Substitutions in a nanobody against a YlbF family regulator

The surface this nanobody covered was a helical face of a YlbF family regulator from Planctomycetota. It combined hydrophobic side chains (leucine, valine, methionine, alanine and a tyrosine) with acidic and basic ones, so a binder had both shape and charge to match. All the structures and binding effects described here came from computational prediction, and none was measured at the bench.

Target sequence: MEDIIADARALGKKIAANPRTKSFMAAARAVAEDRDAQNILKAYQDQVMAIRQLEATGKPIEPSEKRKLVDCEAAVAGNGKLKEMMKAQADYLEMMHHINNAIDEASQSGAS

Starting nanobody (VHH, 123 residues): EVQLLESGGGEVQPGGSLRLSCAASGFVFEIHVMSWYRQAPGKQREWVSTITISDSTNYAESVKGRFTISRDNAKNTLYLQMSSLRAEDTAVYYCAKRFYLFDAGGGEGYLYWGQGTLVTVKP

Here is the predicted structure of the unmutated complex.
Amino acid sequence: MEDIIADARALGKKIAANPRTKSFMAAARAVAEDRDAQNILKAYQDQVMAIRQLEATGKPIEPSEKRKLVDCEAAVAGNGKLKEMMKAQADYLEMMHHINNAIDEASQSGAS
Amino acid sequence: EVQLLESGGGEVQPGGSLRLSCAASGFVFEIHVMSWYRQAPGKQREWVSTITISDSTNYAESVKGRFTISRDNAKNTLYLQMSSLRAEDTAVYYCAKRFYLFDAGGGEGYLYWGQGTLVTVKP
Repeated sequence: MEDIIADARALGKKIAANPRTKSFMAAARAVAEDRDAQNILKAYQDQVMAIRQLEATGKPIEPSEKRKLVDCEAAVAGNGKLKEMMKAQADYLEMMHHINNAIDEASQSGAS
Repeated sequence: EVQLLESGGGEVQPGGSLRLSCAASGFVFEIHVMSWYRQAPGKQREWVSTITISDSTNYAESVKGRFTISRDNAKNTLYLQMSSLRAEDTAVYYCAKRFYLFDAGGGEGYLYWGQGTLVTVKP
């Protein structure tokens, strides 16, 4: 068990040092320090929550709710810090997806 | 209304090429990560390729070197250039996007799918 945990920590250090991780953390910090970016992000998150609550109760999502979501997306696209954070997050998550797939494939190959 | 409309499927001989297109509307295309999936008869859908908002690309091992994903944000269109096609590439191909822009807490996202376009590679 401890050797597996040691390898996991070593992998974690390599992930943290990767340029995709660093770019995402820097872009996320820039958004956290910008009030306009935070207000736009909050408006988007609030609209997502409203739609999820409608779905959870089985209620239809009205055209006005869908239009509000598109308007929130447009505001996000118009904010440079949010756009940079989204680019960095997408790259980071693609790296993590690839890493997880490699772990899964190796585990399945070893088990057979 | 979100719409993803795939086209460009058809029948080809082994080794042939096809270019798939996906016309997108009803959302802000340029800020979404876009993907292709495929489903062969009797099998589960499988991931084929992804292109990010920064145009970084990734591919399933089975299609690497043969398929190329690309996008044109001005035309709201996603592409899949397929070459060196094999019988195992026979499937309905789907354009896909996540419903939401952000993945809160690493949970699995809700995906929108197009109607699909059939690609048949003759034996």

Numbering is sequential along each chain and follows no antibody scheme. In the starting model, CDR1 lay against the target's Glu73 to Ala77 and reached Lys83, CDR2 covered the stretch from Met86 to Asp91, and CDR3 put large hydrophobic side chains around Tyr44, Val48, Leu69 and Met86. A script chose the substitutions, and each variant was built on and compared with the best design so far, called the incumbent.

1. With p.Thr52Arg in place, predicted binding fell. Thr52 in CDR2 had rested against the target's Ala90, whereas the arginine variant could not be placed on the target with confidence. Acidic target residues were nearby, but a long, charged side chain probably needed more room than this close approach to the helix offered. The starting design remained the incumbent.

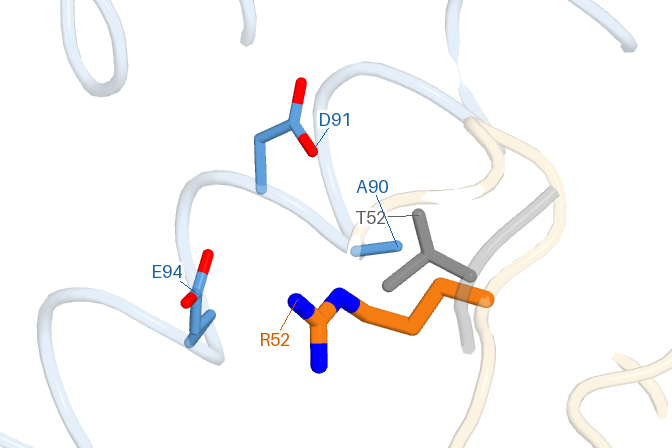
The p.Thr52Arg substitution beside target Ala90, Asp91 and Glu94, with the old side chain in gray, the new one in orange and target residues in blue. Throughout, dashed lines are the polar contacts of just the one model drawn; the text follows the consensus of the predictions, so the two can differ.

2. The p.Thr50Trp + p.Ile53Asp + p.Tyr100Ile variant was predicted to engage the target far less strongly than the incumbent did, and was dropped. In CDR2, Thr50 had made no stable contact and Ile53 had lain against target Met86 and Lys87, while Tyr100 in CDR3 had covered target Val48 and Arg52. No reliable complex emerged afterwards. Added bulk, a carboxylate beside methionine and a lost aromatic ring were all plausible causes, but they could not be separated.

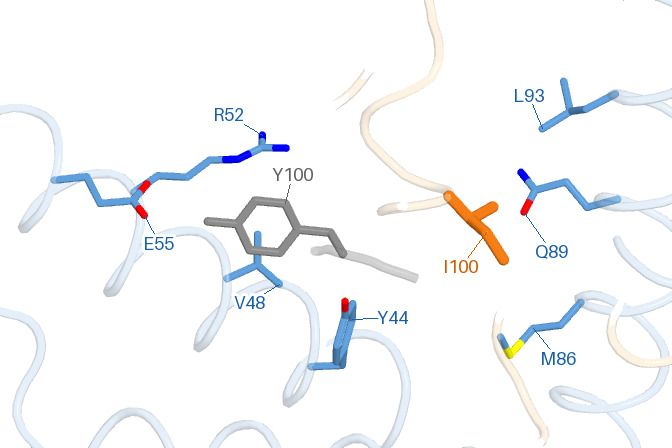
The p.Tyr100Ile substitution among target residues including Tyr44, Val48 and Arg52.

3. The binder bearing p.Tyr100Arg was expected to stick about as well as the incumbent, which stayed. Arginine kept the tyrosine's contact with target Val48 but brought a positive charge close to target Arg52. Elsewhere, binder Asn58 gained a hydrogen bond to target Glu94, and binder Phe102 and Asp103 met target Gln89 and Leu93, respectively. Those gains may have offset the repulsion.

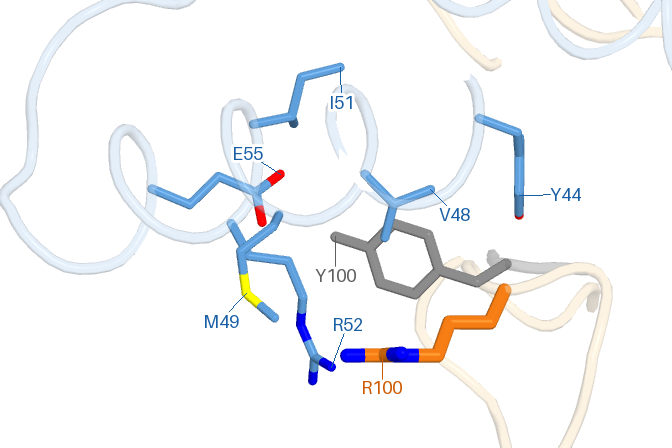
The p.Tyr100Arg substitution with target Tyr44, Val48, Arg52 and Glu55.

4. In the computational screen, p.Ile31Tyr was predicted to weaken binding severely, and it was discarded. Ile31 in CDR1 had nestled against target Glu73, Val76 and Ala77, and with tyrosine the binding geometry became uncertain. The likeliest reading is that a site suited to a compact aliphatic group could not take a large, rigid ring.

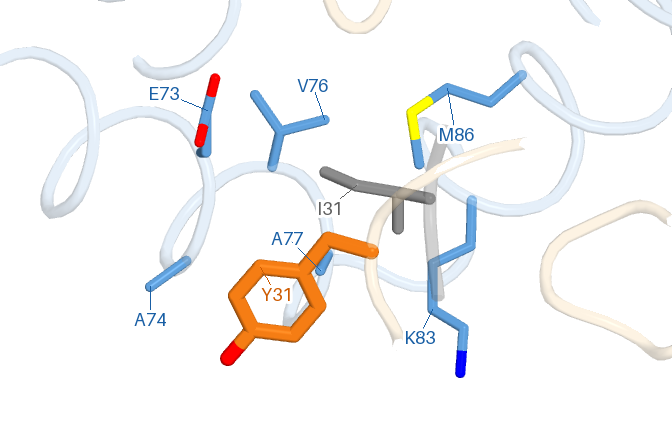
The p.Ile31Tyr substitution near target Glu73, Val76, Ala77 and Met86.

5. With p.Tyr100Leu in place, modelled binding dropped steeply, so tyrosine stayed. The ring had spanned target Val48 and Arg52, but the leucine variant gave no trustworthy arrangement to inspect. Since arginine had been tolerated here, hydrophobicity alone did not seem to be the requirement. Tyrosine and arginine share a long reach and a flat group with a polar end, which leucine lacks.

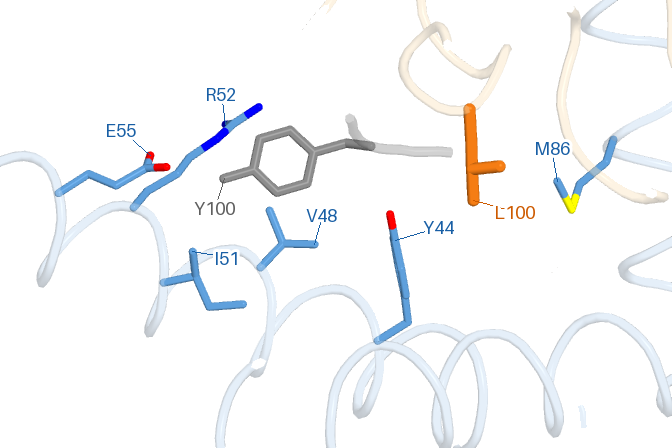
The p.Tyr100Leu substitution with target Tyr44, Val48, Ile51 and Arg52.

6. The p.Ser54Tyr variant engaged the target far less strongly than the incumbent in the prediction, and was set aside. Ser54 in CDR2 had touched target Lys87 and hydrogen-bonded to Asp91, while the tyrosine version found no convincing placement. Both residues carry a hydroxyl, but tyrosine holds it much farther from the backbone, so it probably overshot the aspartate and crowded the helix.

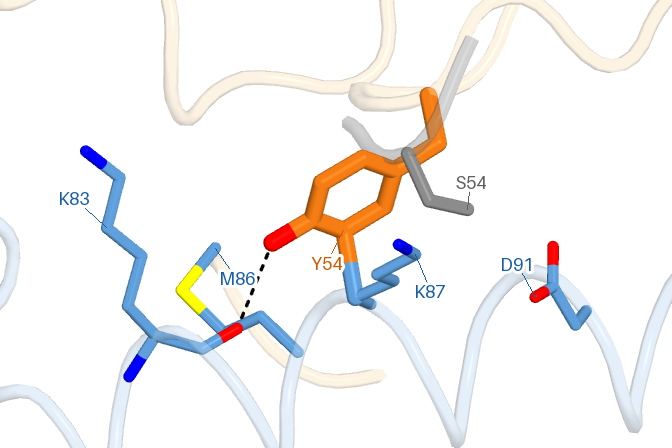
The p.Ser54Tyr substitution beside target Lys83, Met86, Lys87 and Asp91.

7. The binder bearing p.His32Lys + p.Phe99Tyr + p.Tyr100Met was predicted to stick far worse than the incumbent, and was not kept. His32 in CDR1 had only grazed target Glu73, Phe99 in CDR3 had leaned on target Leu69, and Tyr100 had covered target Val48 and Arg52. The new complex was too uncertain to read. Methionine's lack of a flat, polar end fitted the earlier pattern at position 100, but either of the other substitutions could also have been responsible.

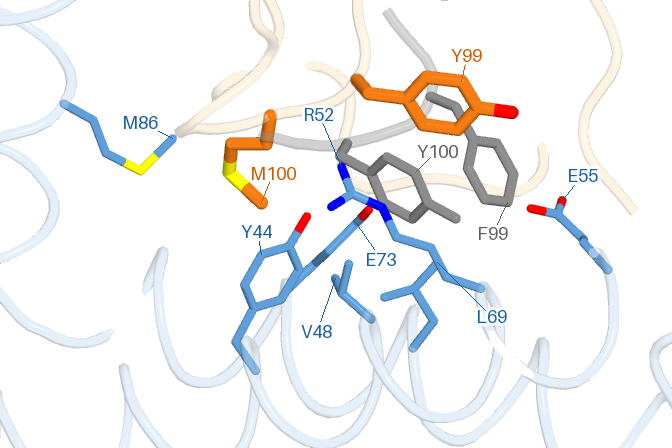
The p.Phe99Tyr + p.Tyr100Met substitutions with target Val48, Arg52, Leu69 and Glu73.

8. The screen predicted that p.Val28Asp would weaken binding greatly, leaving the incumbent unchanged. Val28 in CDR1 had sat against target Glu73 and Ala74, with its backbone hydrogen-bonded to Glu73. Aspartate yielded no dependable binding mode, plausibly because it replaced a nonpolar contact with a negative charge next to a glutamate.

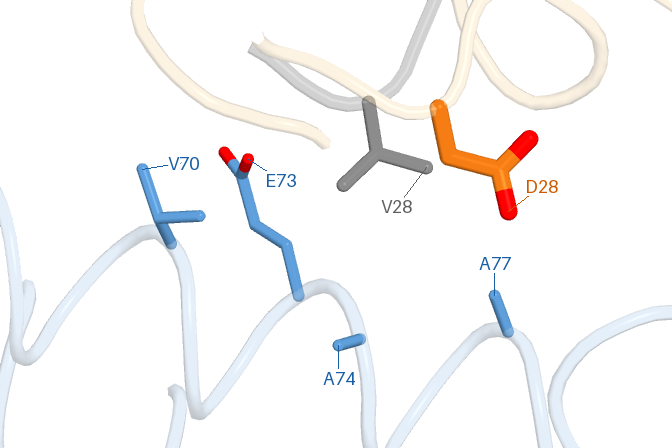
The p.Val28Asp substitution near target Val70, Glu73, Ala74 and Ala77.

9. With p.Thr52Phe in place, computed binding declined, and threonine was retained. The modest contact with target Ala90 gave way to a complex that could not be modelled confidently. A charged and an aromatic replacement had now both fared worse at this position, which pointed to size as the shared problem.

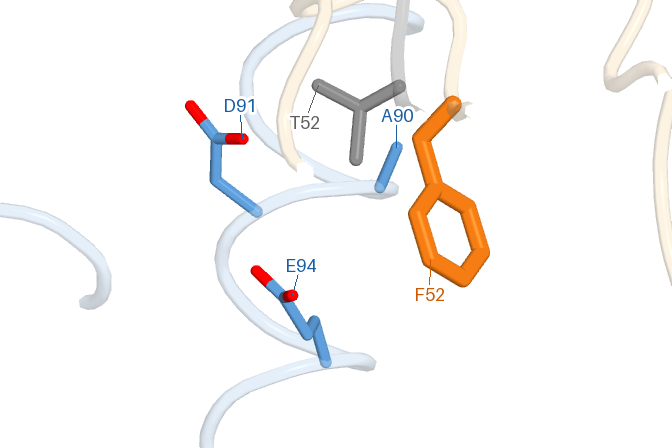
The p.Thr52Phe substitution beside target Ala90, Asp91 and Glu94.

10. The p.Ala104Arg variant was predicted to engage the target more strongly than the incumbent did, and took its place. Ala104 in CDR3 had made no lasting contact, whereas arginine reached target Leu93, presumably using the hydrocarbon part of its long side chain. Binder Tyr100 also gained a hydrogen bond to target Arg52, while binder Leu101 lost its contact with target Glu73. The benefit may have come from the added reach, a small adjustment of the loop, or both.

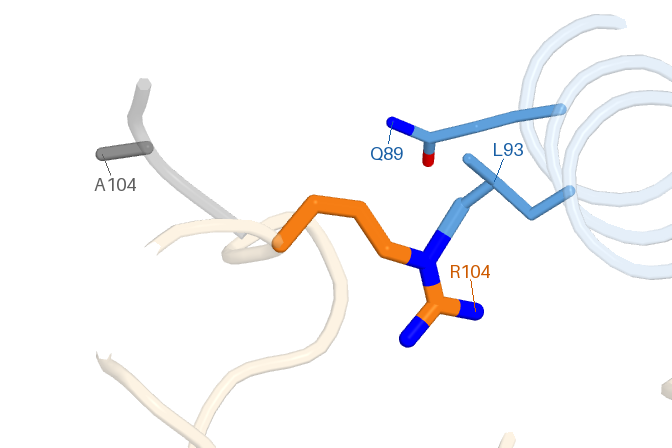
The p.Ala104Arg substitution with target Gln89 and Leu93.

11. The binder bearing p.Val33Thr was expected to stick better than the incumbent, so Thr33 was carried forward with Arg104. Val33 in CDR1 had just brushed target Ala90, and threonine made no consistent target contact, although binder Leu101 regained its contact with target Glu73. Threonine keeps valine's branched shape while swapping a methyl for a hydroxyl. An indirect effect on the neighbouring loops was possible, but the contacts did not establish one.

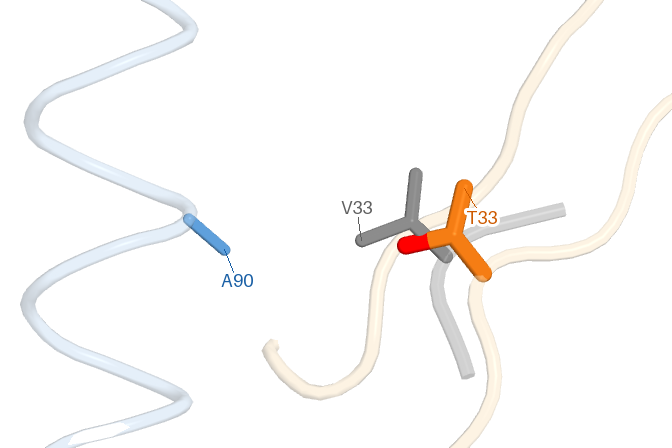
The p.Val33Thr substitution and target Ala90.

12. In the screen, p.Gly107Ser + p.Tyr110Pro + p.Leu111Asp was predicted to strengthen binding, and all three joined Thr33 and Arg104 in the incumbent. None of these CDR3 positions held a steady contact with the target before or after. Binder Tyr100 shifted its packing from target Arg52 to Tyr44, and binder Leu101 again lost target Glu73. Replacing glycine and introducing proline can both restrict a backbone, so the loop may have been better organised, but no single substitution could be credited.

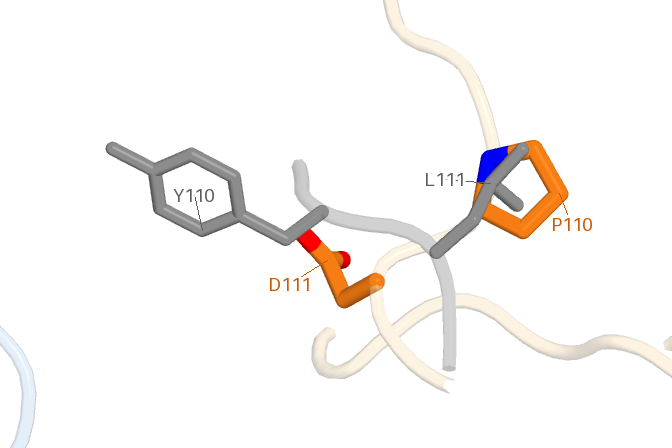
The p.Tyr110Pro + p.Leu111Asp substitutions, with no target residue near enough to be drawn.

13. With p.Ile53Arg in place, predicted binding fell sharply, and the incumbent stood. Isoleucine had lain against target Met86 and Lys87. Arginine kept Met86 but traded Lys87 for Lys83, also hydrogen-bonding to that residue's backbone. Meanwhile, the salt bridge from binder Glu30 to target Lys83 disappeared, as did the hydrogen bond from binder Ser54 to target Asp91. The new bond apparently did not pay for the disruption around it.

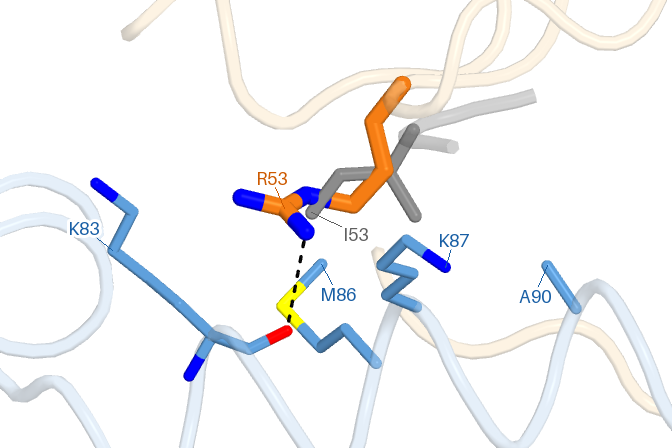
The p.Ile53Arg substitution among target Lys83, Met86, Lys87 and Ala90.

14. The p.Ile31Lys variant was computed to engage the target far less strongly than the incumbent did, and was rejected. Isoleucine's contacts with target Glu73, Val76 and Ala77 gave way to an ill-defined complex. Lysine could in principle pair with the glutamate, but partly burying its charge against valine and alanine was probably costly. Together with the tyrosine result, this suggested a need for a side chain both compact and nonpolar.

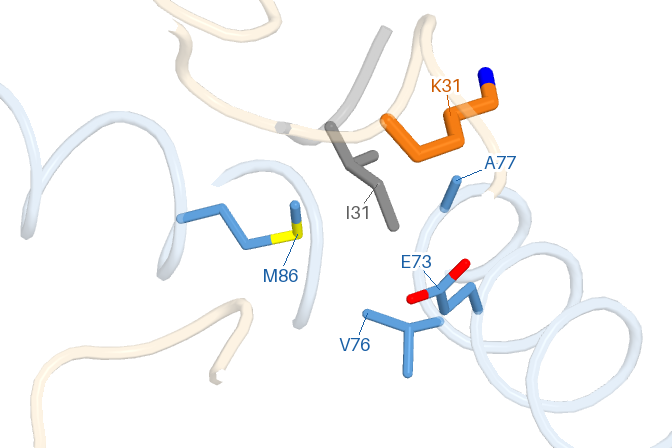
The p.Ile31Lys substitution near target Glu73, Val76, Ala77 and Met86.

15. The binder bearing p.Val28Arg was predicted to stick far worse than the incumbent, so valine stayed. Arginine preserved the backbone hydrogen bond to target Glu73 and the packing against Glu73 and Ala74. The losses came farther along CDR1, where Glu30 lost its salt bridge to target Lys83, Ile31 left target Val76, and His32 left target Glu73. With both charges disfavoured here, a small nonpolar residue seemed to help seat the whole loop.

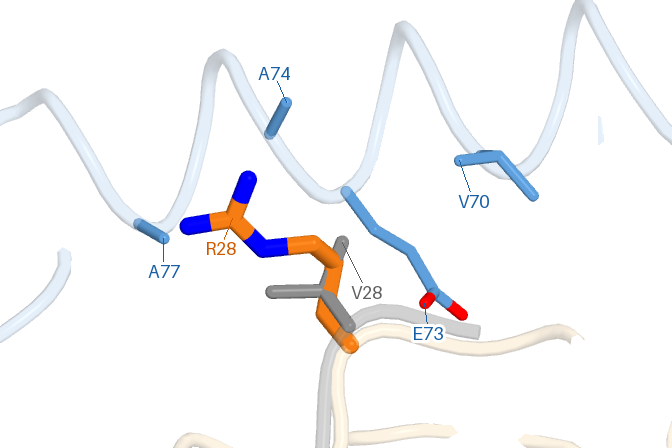
The p.Val28Arg substitution near target Val70, Glu73, Ala74 and Ala77.

16. In the screen, p.Leu101Val was predicted to leave binding about unchanged, and leucine was kept. Either residue at this CDR3 position made a backbone hydrogen bond to target Tyr44 and sat against Tyr44 and Met86. A backbone bond needs no particular side chain, and valine evidently still reached both partners.

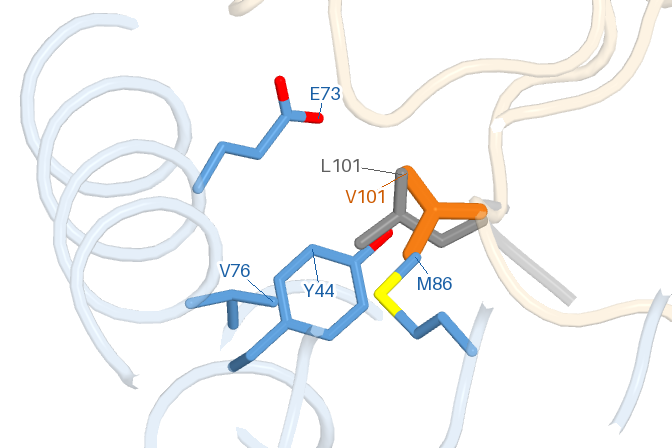
The p.Leu101Val substitution with target Tyr44, Glu73, Val76 and Met86.

The best design overall was variant 12, which carried p.Val33Thr + p.Ala104Arg + p.Gly107Ser + p.Tyr110Pro + p.Leu111Asp. It was predicted to bind far better than the starting nanobody, and its interface was modelled with confidence.

Final sequence: EVQLLESGGGEVQPGGSLRLSCAASGFVFEIHTMSWYRQAPGKQREWVSTITISDSTNYAESVKGRFTISRDNAKNTLYLQMSSLRAEDTAVYYCAKRFYLFDRGGSEGPDYWGQGTLVTVKP

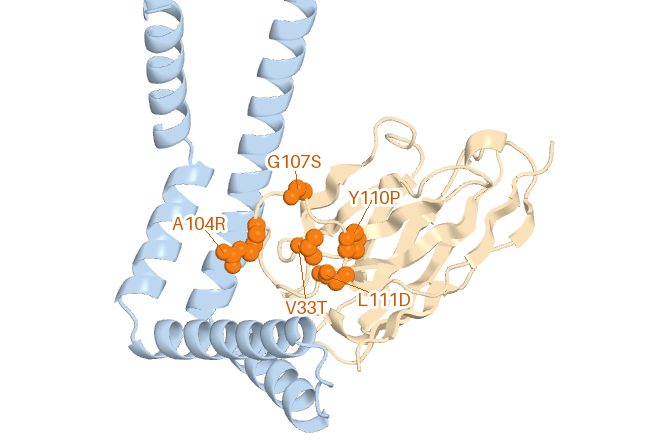
The whole final complex, with the target in pale blue, the binder in pale orange and the side chains that differ from the start as orange spheres.

For this target, the predictions favoured keeping CDR1 and CDR2 closely fitted. In CDR1, that meant compact aliphatic residues at 28 and 31 against the target's Glu73 to Ala77 stretch, with His32 hydrogen-bonded to target Glu73 and Glu30 paired with target Lys83. That salt bridge vanished in two heavily penalised variants, though it was never tested alone. In CDR2, the preferred arrangement was a small residue at 52 over target Ala90, a hydrophobic one at 53 against target Met86 and Lys87, and serines at 54 and 56 bonded to target Asp91.

In CDR3, the favoured design set Phe99 against target Val48, Ile51 and Leu69, and Phe102 against target Leu41, Tyr44 and Met86. Position 100 accepted tyrosine or arginine, and position 101 accepted leucine or valine. Every predicted gain came from positions that had little or no target contact to begin with. Arg104 helped when introduced, but in the final model it lay near the like-charged target Arg52 and no longer on Leu93, so its role remained uncertain.

The predictions argued against charge at binder positions 28, 31 and 53, extra bulk at 31, 52 and 54, and leucine at 100. An opposite charge nearby on the target was not enough to justify replacing a side chain that already fitted.